Interviewer: How does a binder cover exposed nonpolar side chains on a set of strands while accommodating the lysines and arginine around them? That is the problem at this site on a DUF6504 domain-containing protein from Chloroflexota.

The target sequence is: MAKLIGEPVKVHQKKSDEAPSITAFIWRKRLYRVNEVINWWREPADWWSGNTLRFFVQVDATNSSTCTYELYKMGESWFLSRVLD

The starting minibinder is: NLHRMNAHKRKLKRQIRRLRREVRAAGASNEADVEQALDVLDTTVGDIESVAPATFLIDTVDVTIGQFPKGVQPLARDFRQSAVEFRRDMQN

The two are predicted to dock like this:
């Protein structure tokens, strides 16, 4: 089963009033270029966290090879949720 | 001031063009990785309207500079410094 990673990432997001426009992220000191934003949605973080929402984005991105990465934003910080094949 | 922001962006874009020329001239086996980093820098420069994209430029250089040919690394450091100056001007 897919394992939750939950590690911090640094994300560049283009300013937009519409769907997220993530262009690149840095994870474990490696640069990933985003080729395409595949999907996005919101989930409550935890019921006891006062309605804090996590904003999820799935992206197709390349470092050496191309994978699908699921990222989420909570507050001002971005995290890698999991890597999908 | 919008005029000053555009001047910073033009300088960063010129530095990226020079970096591409020098990376290509070096012809190292990892050129594709370095070109990817330059593409990210170029896209990010186009989006600078606040401190966050300028910080991302700096962070991108920091994590990728070791992949640049050794003779080109001083130019990548010059780019980093220009991004620091741009960020400073945004903050006053």
């Amino acid at each position: 089963m897919a394992k939750l990673i939950g590690e911090p990432v640094k994300v560049h997001q283009k300013k937009s009033d519409e769907a997220p426009s993530i262009t690149a992220f840095i994870w474990r000191k490696r640069l990933y270029r985003v080729n395409e934003v595949i999907n996005w949605w919101r989930e409550p973080a935890d019921w006891w966290s006062g309605n804090t929402l996590r904003f999820f984005v799935q992206v197709d991105a390349t470092n050496s090879s191309t994978c699908t990465y699921e990222l989420y934003k909570m507050g001002e910080s971005w995290f890698l949720s999991r890597v999908l094949d | 001031n919008l005029h000053r922001m555009n001047a910073h962006k033009r300088k960063l874009k010129r530095q990226i063009r020079r970096l591409r020329r020098e990376v290509r001239a070096a012809g190292a086996s990892n050129e594709a990785d370095v070109e990817q980093a330059l593409d990210v820098l170029d896209t990010t420069v186009g989006d600078i309207e606040s401190v966050a994209p300028a910080t991302f430029l700096i962070d991108t250089v920091d994590v990728t500079i070791g992949q640049f040919p050794k003779g080109v690394q001083p130019l990548a450091r010059d780019f980093r410094q220009s991004a620091v100056e741009f960020r400073r001007d945004m903050q006053n």

Designer: It lays its second and third helices across those strands. Every structure and outcome here is predicted, and none is measured.

Interviewer: The first round pairs Asp47His with Phe56Thr. Binder Asp47, in helix 2, hydrogen-bonds to target His12 and touches Lys14. Binder Phe56, in helix 3, rests against target Lys10, Val11, His12, Ala24, Phe25 and Ile26. What happens?

Designer: The calculation strongly disfavors the pair and finds no reliable placement for the binder. Losing either the broad ring or the carboxylate could be responsible.

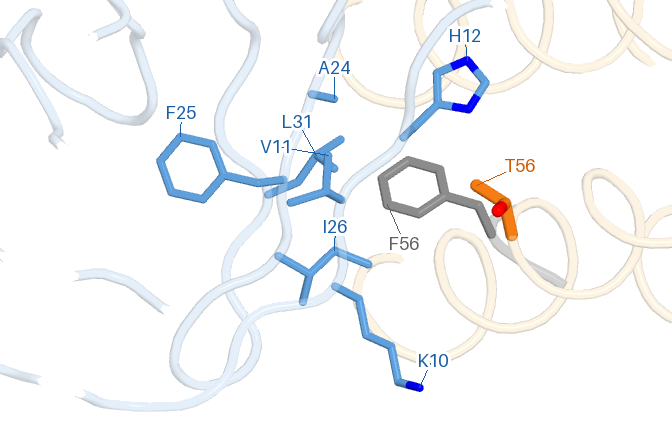
Phe56Thr near target His12, Ala24 and Ile26, with the old side chain gray, the new one orange and target residues blue. Each close-up shows one of several predicted models, with close polar atoms joined by dashes; the discussion ignores those that don't recur across predictions.

Interviewer: What about Gln36Trp with Ala37Trp, in helix 2? The glutamine meets target Arg33 and hydrogen-bonds to the Thr62 backbone, while the alanine grazes target Leu31.

Designer: This is a far poorer predicted binder, with no dependable pose. Two adjacent indoles may be too bulky here.

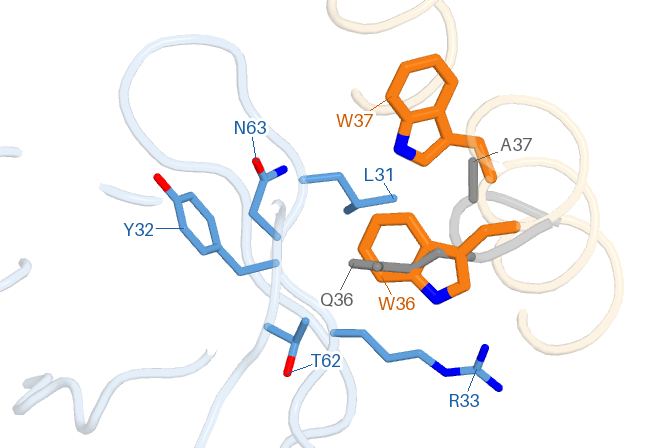
Gln36Trp and Ala37Trp near target Leu31, Arg33 and Thr62.

Interviewer: And Phe56Val alone, replacing the ring that spans target His12 and Ile26?

Designer: It is heavily disfavored, and its docking is uncertain. Valine is still nonpolar, so I infer that this patch needs the reach and flat surface of the ring.

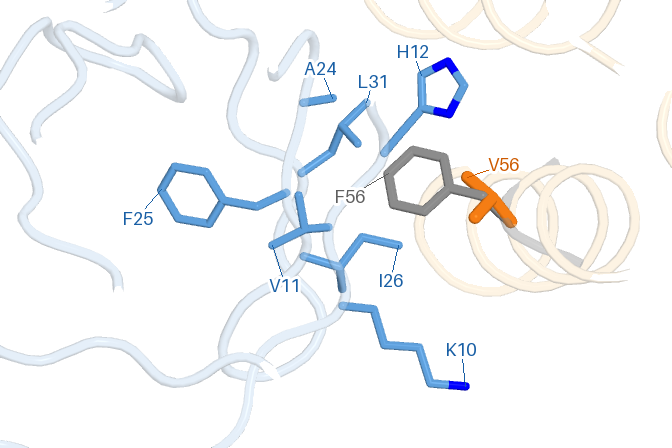
Phe56Val facing target Val11, His12, Phe25 and Ile26.

Interviewer: Gln36Asn shortens the binder amide that reaches target Arg33 and Thr62. How does it fare?

Designer: The calculation favors it, making it the current lead. Asn36 stays against target Arg33 but gives up the backbone hydrogen bond, so the contacts don't explain the gain.

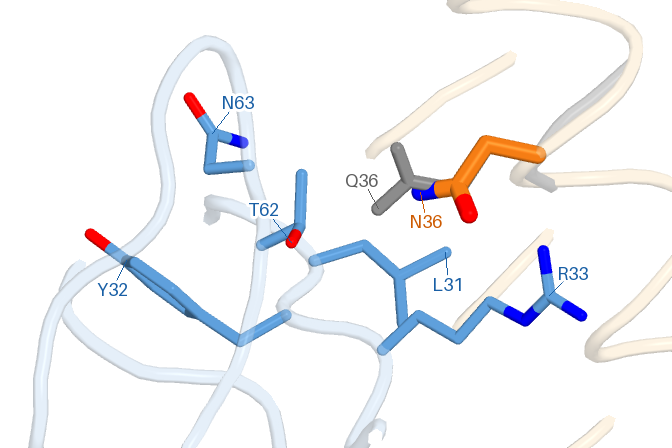
Gln36Asn beside target Arg33 and Thr62.

Interviewer: Now take Thr43Leu with Phe56Ile. The threonine, in helix 2, touches target Thr23, and the ring covers the patch around target Ala24.

Designer: Predicted binding is much poorer, and no trustworthy pose emerges. Isoleucine probably shares valine's shortcoming, though the leucine may contribute.

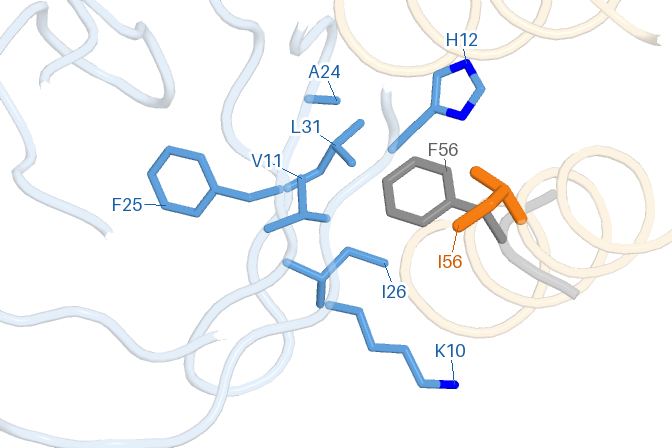
Phe56Ile facing target His12, Ala24 and Ile26.

Interviewer: Thr60Tyr and Val63Phe are both in helix 3, where the threonine contacts target Leu31 and the valine meets target Ile26 and Lys29. The result?

Designer: They are strongly disfavored, leaving the binder without a convincing placement. The smaller residues already reach the target, so rings might push the helix away.

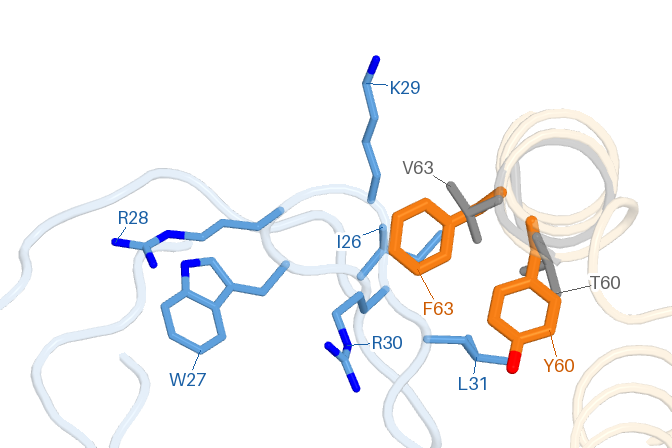
Thr60Tyr and Val63Phe, overlaid on the earlier design's pose, near target Ile26, Lys29 and Leu31.

Interviewer: What of Asn36Leu with Met90Leu? The asparagine leans on target Arg33, and the methionine, in helix 4, has no consistent target contact.

Designer: That gives a better predicted binder, and both swaps enter the current lead. Leu36 touches target Leu31, Arg33 and Thr62, while binder Leu90 stays out of the interface. Wider nonpolar contact may help, but this round cannot separate the swaps.

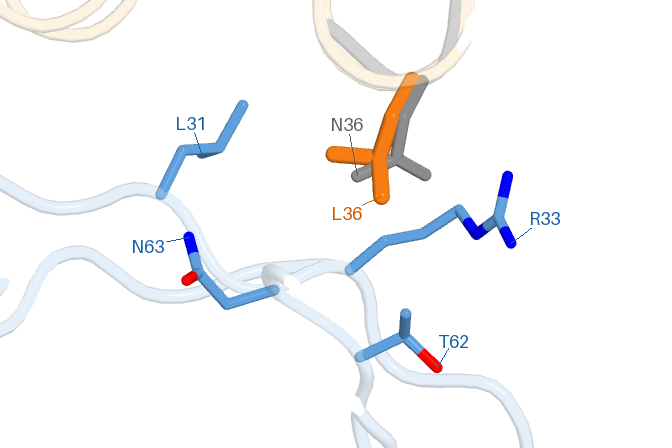
Asn36Leu among target Leu31, Arg33 and Thr62.

Interviewer: Consider Glu49Gln with Pro53Ile. The glutamate, in a binder loop, forms a salt bridge with target Lys15, and the proline, in helix 3, touches target His12.

Designer: The pair is disfavored. Ile53 still meets target His12, but Gln49 finds no lasting partner, so the missing salt bridge is a plausible cost.

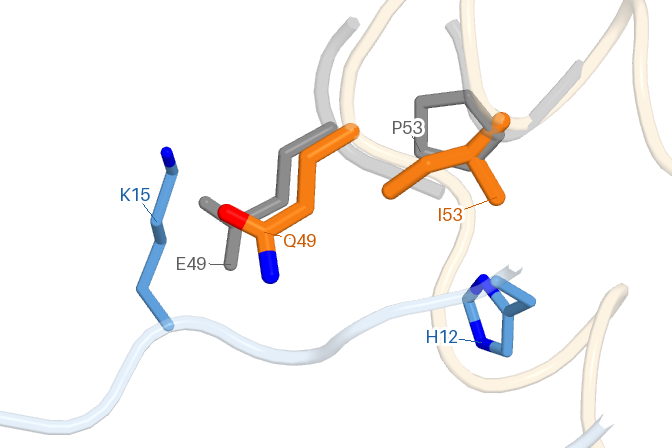
Glu49Gln and Pro53Ile near target His12 and Lys15.

Interviewer: Val63Glu puts a charge where the valine contacts target Ile26 and Lys29. What follows?

Designer: A far poorer predicted binder. Glu63 keeps those neighbors and forms salt bridges with target Lys10 and Lys29. However, binder Thr43, Phe56 and Thr64 lose touch with target Thr23, Phe25 and Leu31, respectively. Stripping water from a carboxylate beside an isoleucine may cost more than the bridges repay.

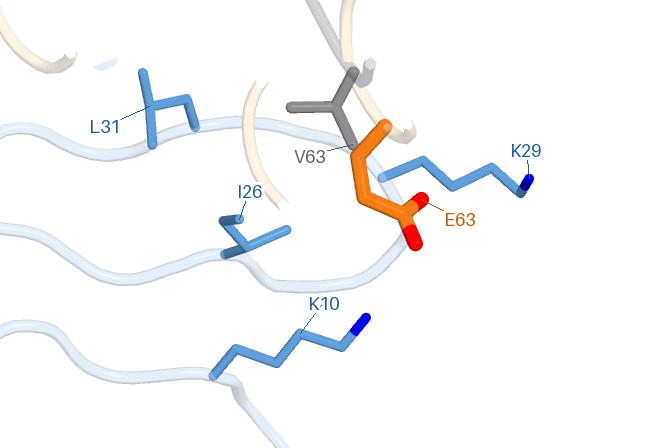
Val63Glu among target Lys10, Ile26 and Lys29.

Interviewer: How about Leu41Phe with Thr60Ala? The leucine, in helix 2, makes no regular target contact, and the threonine sits against target Leu31.

Designer: This pair is favored and joins the current lead. Ala60 still contacts target Leu31, Phe41 brushes it, and binder Phe56 now reaches it too. Binder Leu36 leaves that leucine, and binder Pro53 leaves target His12. The smaller alanine may let the helix settle closer, though neither swap appears alone.

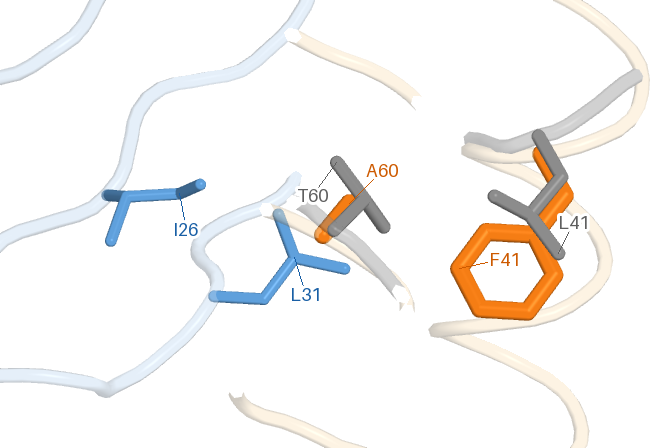
Leu41Phe and Thr60Ala near target Ile26 and Leu31.

Interviewer: Next come Val40Lys and Asp59Lys. The valine, in helix 2, nestles among target Ala24, Leu31 and Arg33. The aspartate, in helix 3, forms a salt bridge with target Lys10.

Designer: The calculation disfavors them sharply and yields no reliable complex. One lysine would enter a largely nonpolar spot beside an arginine, and the other would face a like charge. Either could be damaging.

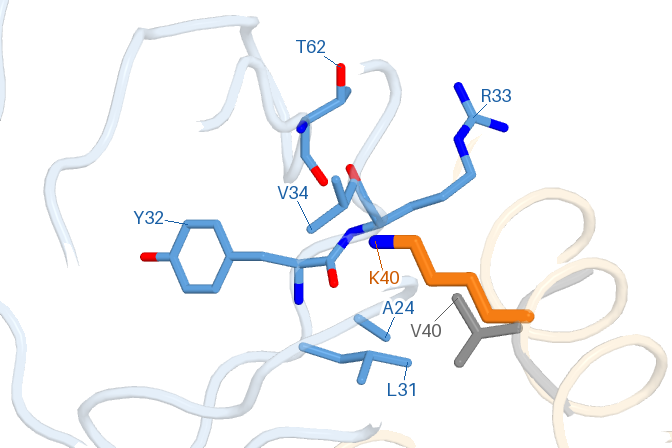
Val40Lys, overlaid on the earlier design's pose, near target Ala24, Leu31 and Arg33.

Interviewer: What does Asp39Tyr do? That helix 2 aspartate has a salt bridge to target Arg33.

Designer: Predicted binding is about the same, so the current lead keeps its aspartate. Tyr39 lies against target Arg33, binder Leu36 picks up target Leu31 and Asn63, and binder Thr43 loses target Thr23. The new packing may offset the losses.

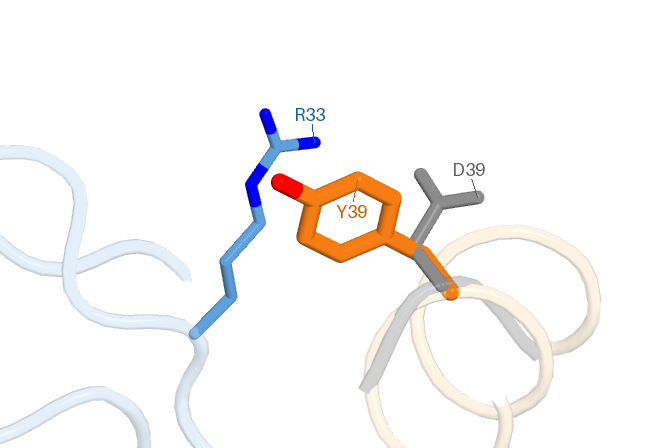
Asp39Tyr beside target Arg33.

Interviewer: And Leu36His with Ala60Thr? The leucine touches target Arg33 and Thr62, and the alanine touches target Leu31.

Designer: Together they make a much poorer predicted binder. His36 retains only target Arg33. Thr60 contacts target Leu31, but binder Phe56 no longer does. That fits the idea that alanine makes room for the ring, although histidine may share the blame.

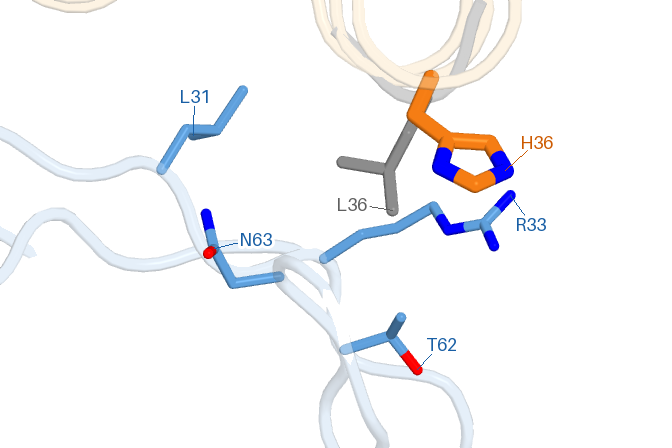
Leu36His near target Arg33 and Thr62.

Interviewer: Suppose the swaps are Ala37Val and Val63Asp, where the alanine skims target Leu31 and Val63 meets target Ile26 and Lys29.

Designer: That variant is disfavored. Val37 rests on target Leu31 and Asp63 keeps the old neighbors, but binder Val40 and Thr43 lose target Ala24 and Thr23, respectively. As with glutamate, an acid beside target Ile26 is a likely liability.

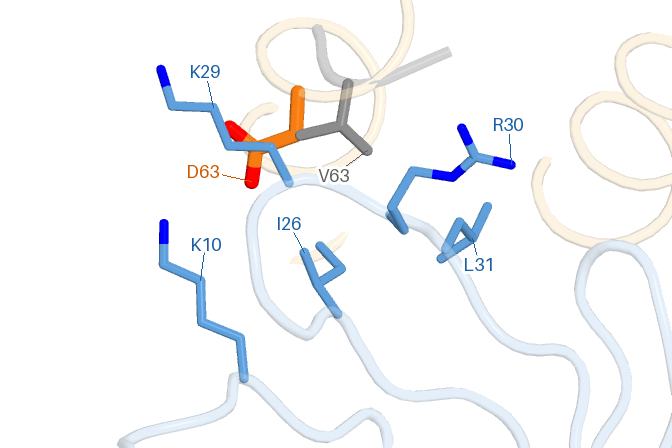
Val63Asp near target Ile26 and Lys29.

Interviewer: What about Leu36Asn with Ala37Pro? The leucine lies against target Arg33 and Thr62, with the alanine just reaching target Leu31.

Designer: The calculation finds little difference, and the current lead stands. Asn36 touches target Arg33 and hydrogen-bonds to it, while Pro37 only grazes target Leu31. A polar contact may substitute for leucine's packing, at least alongside proline.

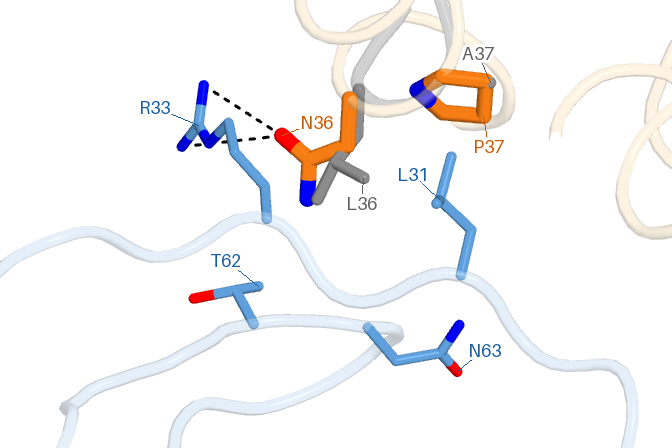
Leu36Asn and Ala37Pro near target Leu31, Arg33 and Thr62.

Interviewer: How do Ala37Met and Thr64Tyr fare? Both old residues face target Leu31, the alanine lightly and the helix 3 threonine more fully.

Designer: The result is a poorer predicted binder. Both new side chains contact target Leu31, as do binder Phe41 and Val63, and Met37 also reaches target Arg33. Yet binder Asp39 loses its salt bridge, Leu36 loses target Thr62, and Val40 loses target Ala24. Crowding around one leucine may displace helix 2.

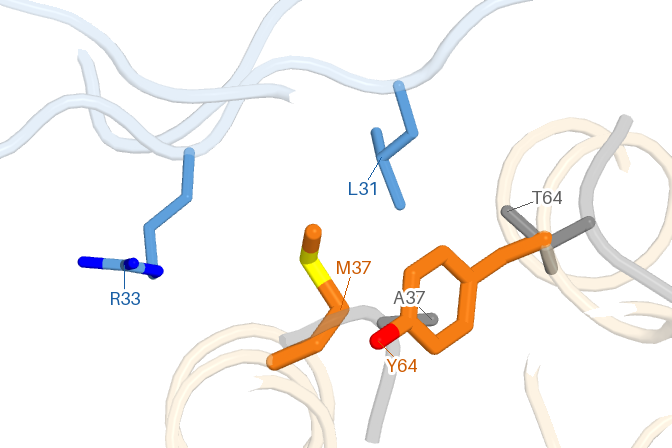
Ala37Met and Thr64Tyr around target Leu31 and Arg33.

Interviewer: Which design ranks highest overall?

Designer: The one carrying Gln36Leu, Leu41Phe, Thr60Ala and Met90Leu. It is a far better predicted binder than the start, with a confidently modelled interface.

Its sequence is: NLHRMNAHKRKLKRQIRRLRREVRAAGASNEADVELALDVFDTTVGDIESVAPATFLIDAVDVTIGQFPKGVQPLARDFRQSAVEFRRDLQN

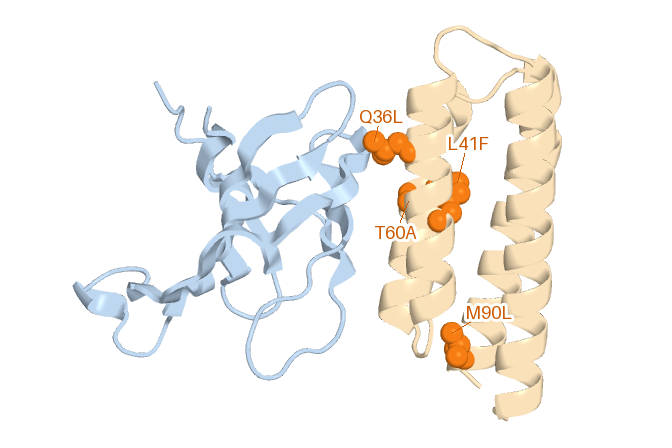
The whole final complex, with the target pale blue, the binder pale orange and side chains that differ from the start as orange spheres.

Interviewer: So what does this target want from a binder?

Designer: The predictions favor an aromatic ring at binder position 56, spread across the strands from target His12 to Leu31, and a compact nonpolar residue at 63, against target Ile26. Single swaps support both. Paired swaps suggest keeping binder Val40, a small residue at 60, and modest side chains at 37 and 64.

Near target Arg33 there is more freedom: leucine or asparagine can serve at binder position 36, and aspartate or tyrosine at 39. The favored designs also retain acids at 47, 49 and 59 near target lysines, though their separate contributions are unresolved.

The predictions argue against replacing the ring at 56 with a smaller branched residue, putting an acid at 63 or, less certainly, lysines at 40 and 59, and piling bulk around target Leu31. An added contact or salt bridge is worth judging by whether both helices stay seated on the strands.